A tyrosine exposed on a loop is the most distinctive feature of this site, an aromatic ring with an arginine next to it in the chain and a proline a few residues on. It belongs to a type II toxin-antitoxin system toxin of the RelE/ParE family, from Fangia hongkongensis. The binder is a 90-residue helical minibinder. Every structure and every binding effect described here is computed; none has been measured in a laboratory.

Target sequence: MIKTFKHKGLKQLWEHGVSRGVQQKHVEKLLSILTALDNISNEQEILTLFYRLRPHQLHGKRNSWALDVNGNWRLTFELIDGDVYIVDYRDYH

Starting binder sequence: MRTAEEREELLRALRRRARRVRKEERRLRRRLKRIVKRYQKRVSSRDALFEALEEDRRFRRLVAKYDRAVKELFIIRAMKRALAAEAERD

The tyrosine is the target's Y51. In the starting model the binder surrounds it with F50, L53 and E54 from helix 2 and F59 and V63 from helix 3, while E54 also forms a salt bridge with the target's R52. Helix 1 of the binder runs along a more polar strip, where R29 and K33 pair with the target's E45 and Q40 hydrogen-bonds to its Q44. Further along helix 3, V70, L73 and F74 lie against the target's helical surface around L31, S32 and T35, and R77 and R81 reach the backbone near W14. Each candidate below changes one or two binder residues and is compared with the parent sequence, the best design so far.

The first candidate carries the mutations Q40R on helix 1 and Y66M on helix 3. It is far less likely to bind, by the model, and the parent sequence stands. In the parent, Q40 hydrogen-bonds to the target's Q44 and Y66 rests on its L49; in the candidate, neither new side chain has a reliably predicted position. Arginine adds charge and methionine removes an aromatic ring, and either could plausibly disturb the fit, but the pair does not show which matters.

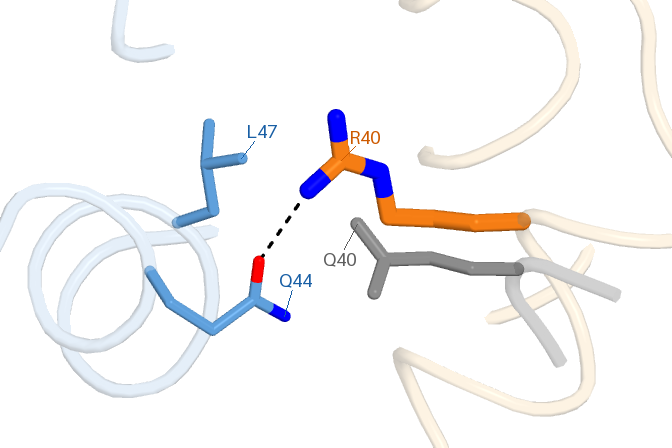
Close-up of Q40R, with the old side chain in gray, the new one in orange and the target's Q44 and L47 in blue. Here and below, any dashes link polar atoms that lie close in one sampled model; a bond that most other predictions lack is treated as absent in the text.

The next candidate combines A78G and R81H, both near the end of helix 3. By the model it is more likely to bind, and it becomes the parent sequence. Position 78 has no steady contact with the target before or after. R81 hydrogen-bonds to the backbone of the target's W14 and H16 and lies against H16 and G17; H81 keeps the bond to W14's backbone and touches E15, H16 and G17. These contacts are too alike to explain the gain, and the two mutations are not separated.

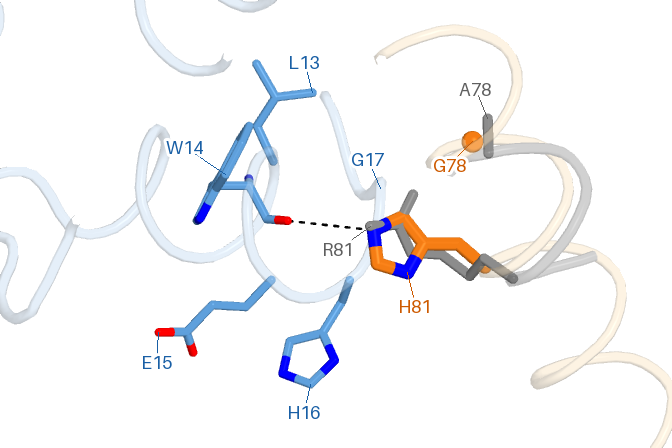
Close-up of R81H and A78G, with the target's L13, W14, E15, H16 and G17.

E5R, near the start of helix 1, is tried alone. The prediction is essentially unchanged, so the parent sequence is kept. Neither the glutamate nor the arginine has a steady contact with the target. Reversing a charge here probably matters little because the position lies away from the interface.

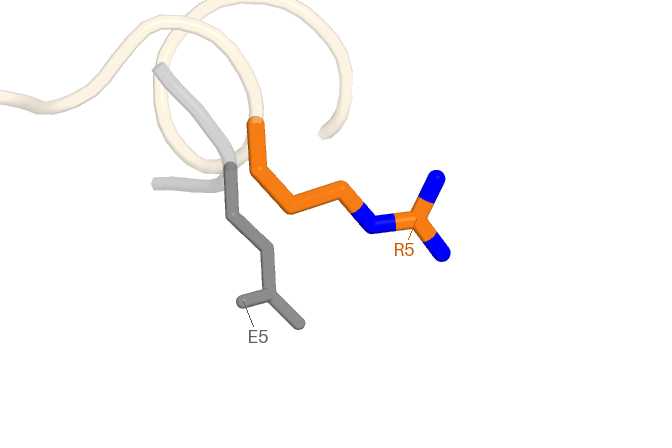
Close-up of E5R, with no target residue close enough to be drawn.

V70T and H81W both fall on helix 3. Together they are predicted to bind much more weakly, and the parent sequence remains. V70 sits against the target's S32 and T35; T70 hydrogen-bonds to S32 and still touches T35. W81 gains contact with the side chain of the target's W14 but gives up the hydrogen bond to its backbone. The new contacts look respectable, so they do not account for so large a drop. The bulk of tryptophan or the polarity of threonine may be at fault, and the pair cannot say which.

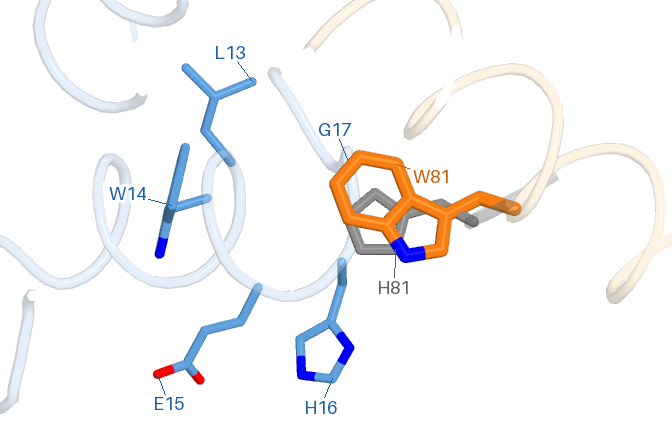
Close-up of H81W, with the target's L13, W14, E15, H16 and G17.

D67W, in the middle of helix 3, is a single mutation. The model rates it more likely to bind, and it is carried forward into the parent sequence. D67 has no steady contact with the target, whereas W67 lies across S32, A36, L49 and F50. Elsewhere, K33 exchanges contact with the target's T48 for contact with Q44. Because nothing else is mutated, the gain belongs to this substitution; the likely reason is that a broad aromatic side chain covers a largely nonpolar patch that the small, charged aspartate left open.

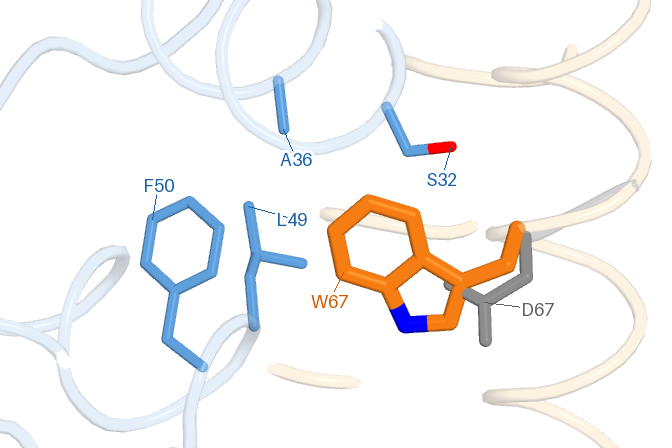
Close-up of D67W, with the target's S32, A36, L49 and F50.

F59L and L73D come next, at two helix 3 positions that touch the target. This candidate is predicted to bind more weakly, and the parent sequence is retained. F59 rests against the target's Y51, and L59 loses that contact. D73 stays beside T35, as L73 did, but brings a negative charge where there was a nonpolar side chain. Contact between the binder's E25 and the target's N39 also disappears, as does the hydrogen bond from E54 to Y51. The buried charge is a plausible cost, though F59L may share the blame.

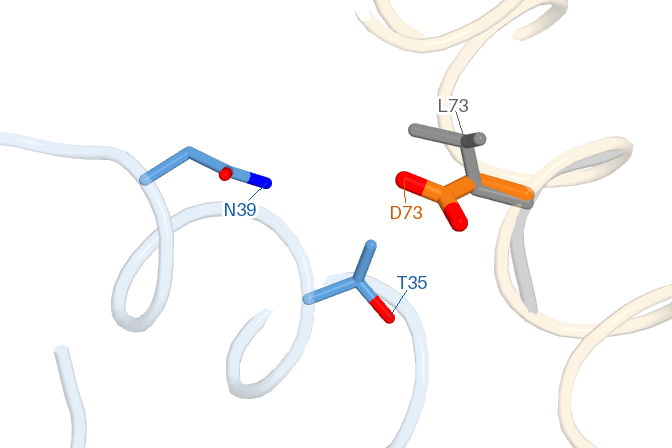
Close-up of L73D, with the target's T35 and N39.

In the following candidate, R16K on helix 1 is paired with R46N on helix 2. Predicted binding is about level with the parent sequence, which is not replaced. Position 16 has no steady contact with the target and keeps its positive charge. At position 46, both arginine and the shorter, uncharged asparagine lie against the target's L47. That shared contact may be why the change is tolerated.

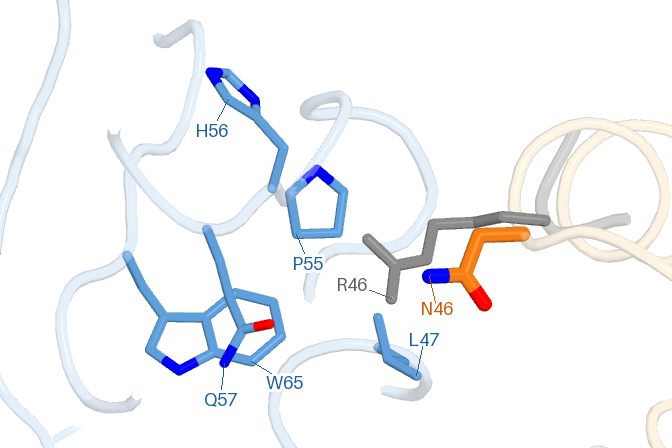
Close-up of R46N, with the target's L47, P55, H56, Q57 and W65.

V36A and Q40M both lie on helix 1. The model sees no real difference, and the parent sequence stays in place. A36 still touches the target's T48, as V36 did. Q40 loses its hydrogen bond to the target's Q44, but M40 rests on Q44 and L47 instead. Nonpolar contact probably makes up for the lost polar one, perhaps helped by a new salt bridge between the binder's D47 and the target's R54.

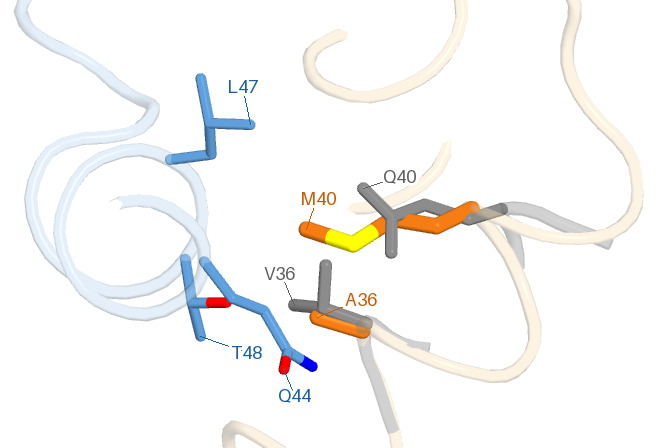
Close-up of Q40M and V36A, with the target's Q44, L47 and T48.

D47E on helix 2 and V70I on helix 3 are made together. The candidate is as likely to bind as the parent sequence, by the model, and is not adopted. Position 47 has no steady contact in either form. I70 keeps V70's contacts with the target's S32 and T35 and adds A36, while the binder's R29 loses its contact with N39. One extra methylene group seems to fit without bringing a visible benefit.

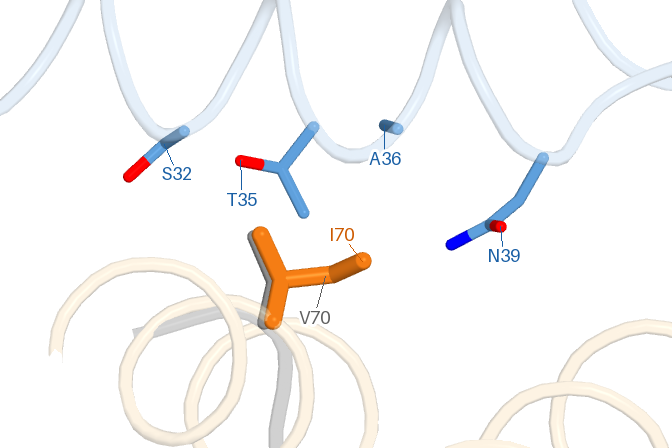
Close-up of V70I, with the target's S32, T35, A36 and N39.

V70I appears again, now with H81L. Predicted binding hardly moves, so the parent sequence holds. I70 again reaches the target's S32, T35 and A36. L81 cannot make the hydrogen bonds that H81 forms with the backbone of W14 and E15, yet it still lies against E15 and H16. In this pairing those bonds appear dispensable, perhaps because nonpolar contact remains.

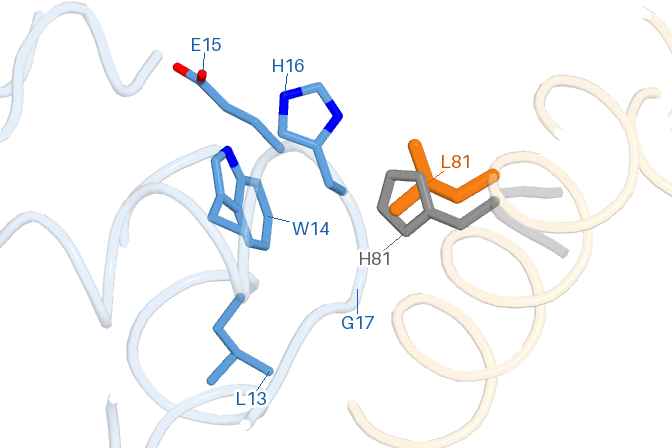
Close-up of H81L, with the target's L13, W14, E15, H16 and G17.

Q40G on helix 1 is joined by E54Q on helix 2. The pair is predicted to bind far more weakly, and the parent sequence is unchanged. G40 has no side chain to reach the target's Q44. Q54 still touches Y51, but it loses E54's hydrogen bond to Y51 and its salt bridge with R52. Losing a negative charge opposite an arginine is a likely cost, although glycine may also loosen helix 1, and the two effects are not isolated.

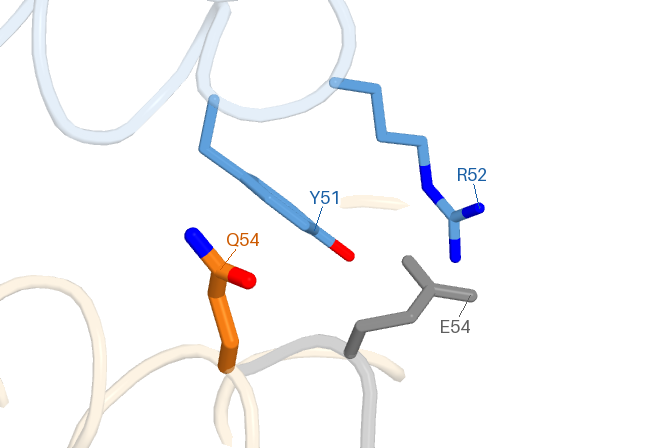
Close-up of E54Q, with the target's Y51 and R52.

K33Q on helix 1 accompanies F59W on helix 3. By the model the result is a near tie, and the parent sequence is kept. K33 has a salt bridge with the target's E45; Q33 gives that up but hydrogen-bonds to Q44 and T48. W59 leaves Y51 and only grazes T48. Glutamine's new polar contacts may offset the lost charge pairing. Since F59's contact with Y51 is lost here without a penalty, that loss alone is a weak explanation for the poorer result of F59L with L73D.

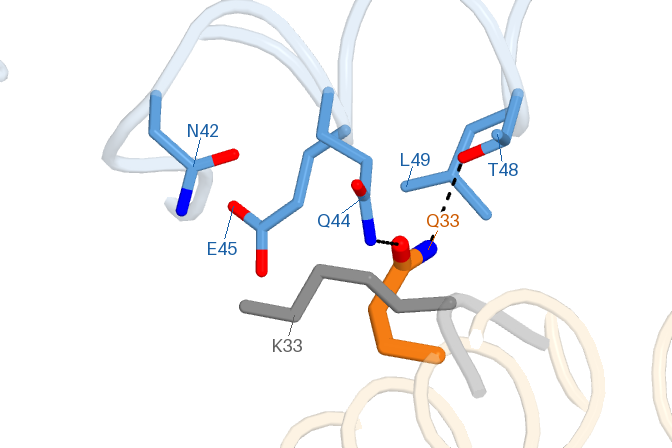
Close-up of K33Q, with the target's N42, Q44, E45, T48 and L49.

D47E is then tested by itself. Predicted binding stays the same, and so does the parent sequence. Neither acid has a steady contact with the target, and both carry the same charge, which fits the flat outcome.

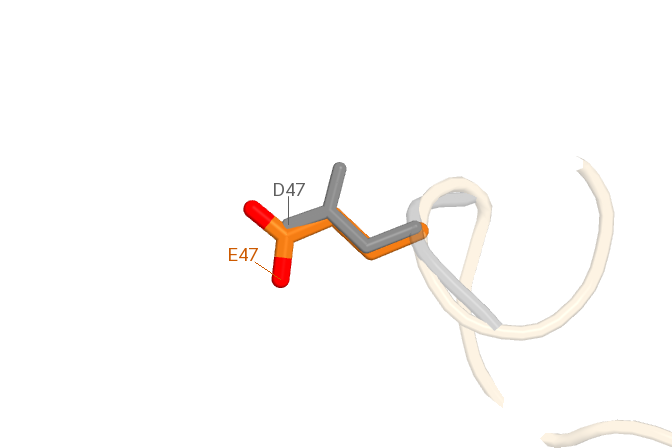
Close-up of D47E, with no target residue close enough to be drawn.

K33T on helix 1 and R60Y on helix 3 form another pair. The candidate matches the parent sequence in predicted binding and does not displace it. T33 loses the salt bridge to the target's E45 and keeps only marginal contact with Q44, E45 and T48. R60 sits near the target's R52, an unfavorable pairing of like charges; Y60 removes that charge and rests on R52. Relief there may balance the loss at position 33, but this is not isolated.

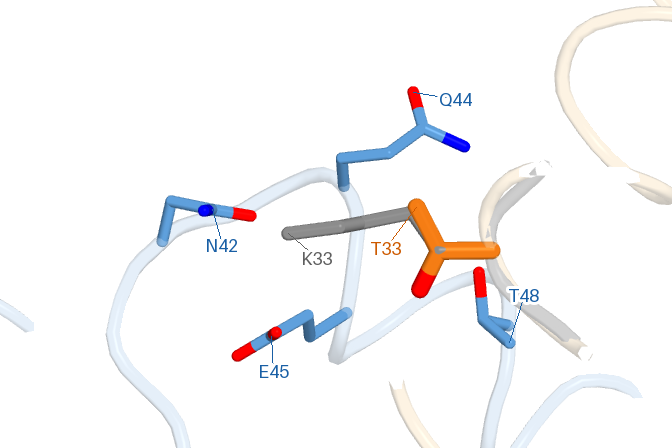
Close-up of K33T, with the target's N42, Q44, E45 and T48.

R60K and F74A both alter helix 3. Together they are much less likely to bind, by the model, and the parent sequence stands. K60 makes only slight contact with the target's Y51. F74 covers E28, L31 and S32, while A74 reaches only L31. The lost aromatic surface is the likelier cause, since R60K preserves the charge, but the mutations were not tested apart.

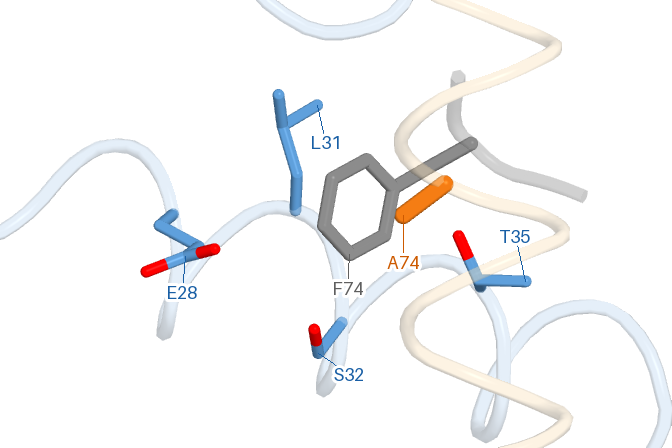
Close-up of F74A, with the target's E28, L31, S32 and T35.

K71R, also on helix 3, is a single mutation. It leaves predicted binding where it was, and the parent sequence is not replaced. Lysine and arginine both form a salt bridge with the target's E28, so the preserved positive charge probably explains the tie.

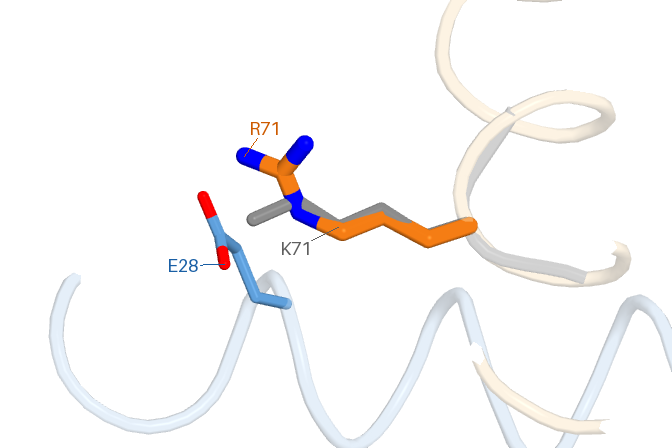
Close-up of K71R, with the target's E28.

The best design overall is therefore the starting binder with A78G, R81H and D67W, and the model rates it more likely to bind than the start.

Final binder sequence: MRTAEEREELLRALRRRARRVRKEERRLRRRLKRIVKRYQKRVSSRDALFEALEEDRRFRRLVAKYWRAVKELFIIRGMKHALAAEAERD

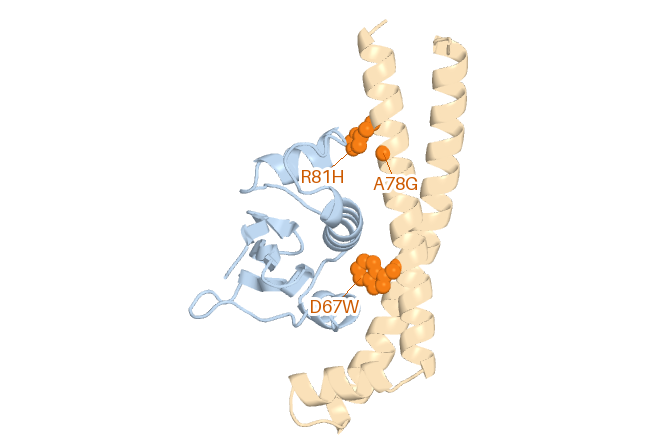
The whole final complex, with the target in pale blue, the binder in pale orange and the side chains that differ from the start as orange spheres.

The predictions favor a binder that lays a nonpolar, partly aromatic helix 3 against this target. The clearest lesson is at position 67, where tryptophan, tested alone, covers the target's S32, A36, L49 and F50. Position 70 accepts valine or isoleucine. Phenylalanine at 74 and leucine at 73 look worth keeping, since alanine and aspartate there appear only in weaker pairs. Around the target's Y51 and R52, a glutamate at 54 suits both the tyrosine and the arginine's charge; its replacement by glutamine coincides with a large loss, though alongside Q40G.

Other positions are more forgiving. At 33, lysine, glutamine and threonine all hold level in their pairs, so the salt bridge to the target's E45 seems helpful rather than essential. Position 40 takes glutamine or methionine, while arginine and glycine occur only in pairs that fail badly in the model. Position 71 needs a positive charge facing E28, as far as lysine and arginine show. At 81, histidine and leucine are both acceptable, and tryptophan is a risk. What to avoid, on this evidence, is placing a charge at 73, trimming the aromatic at 74 or removing the acid at 54, with the caution that each of these was seen only in company.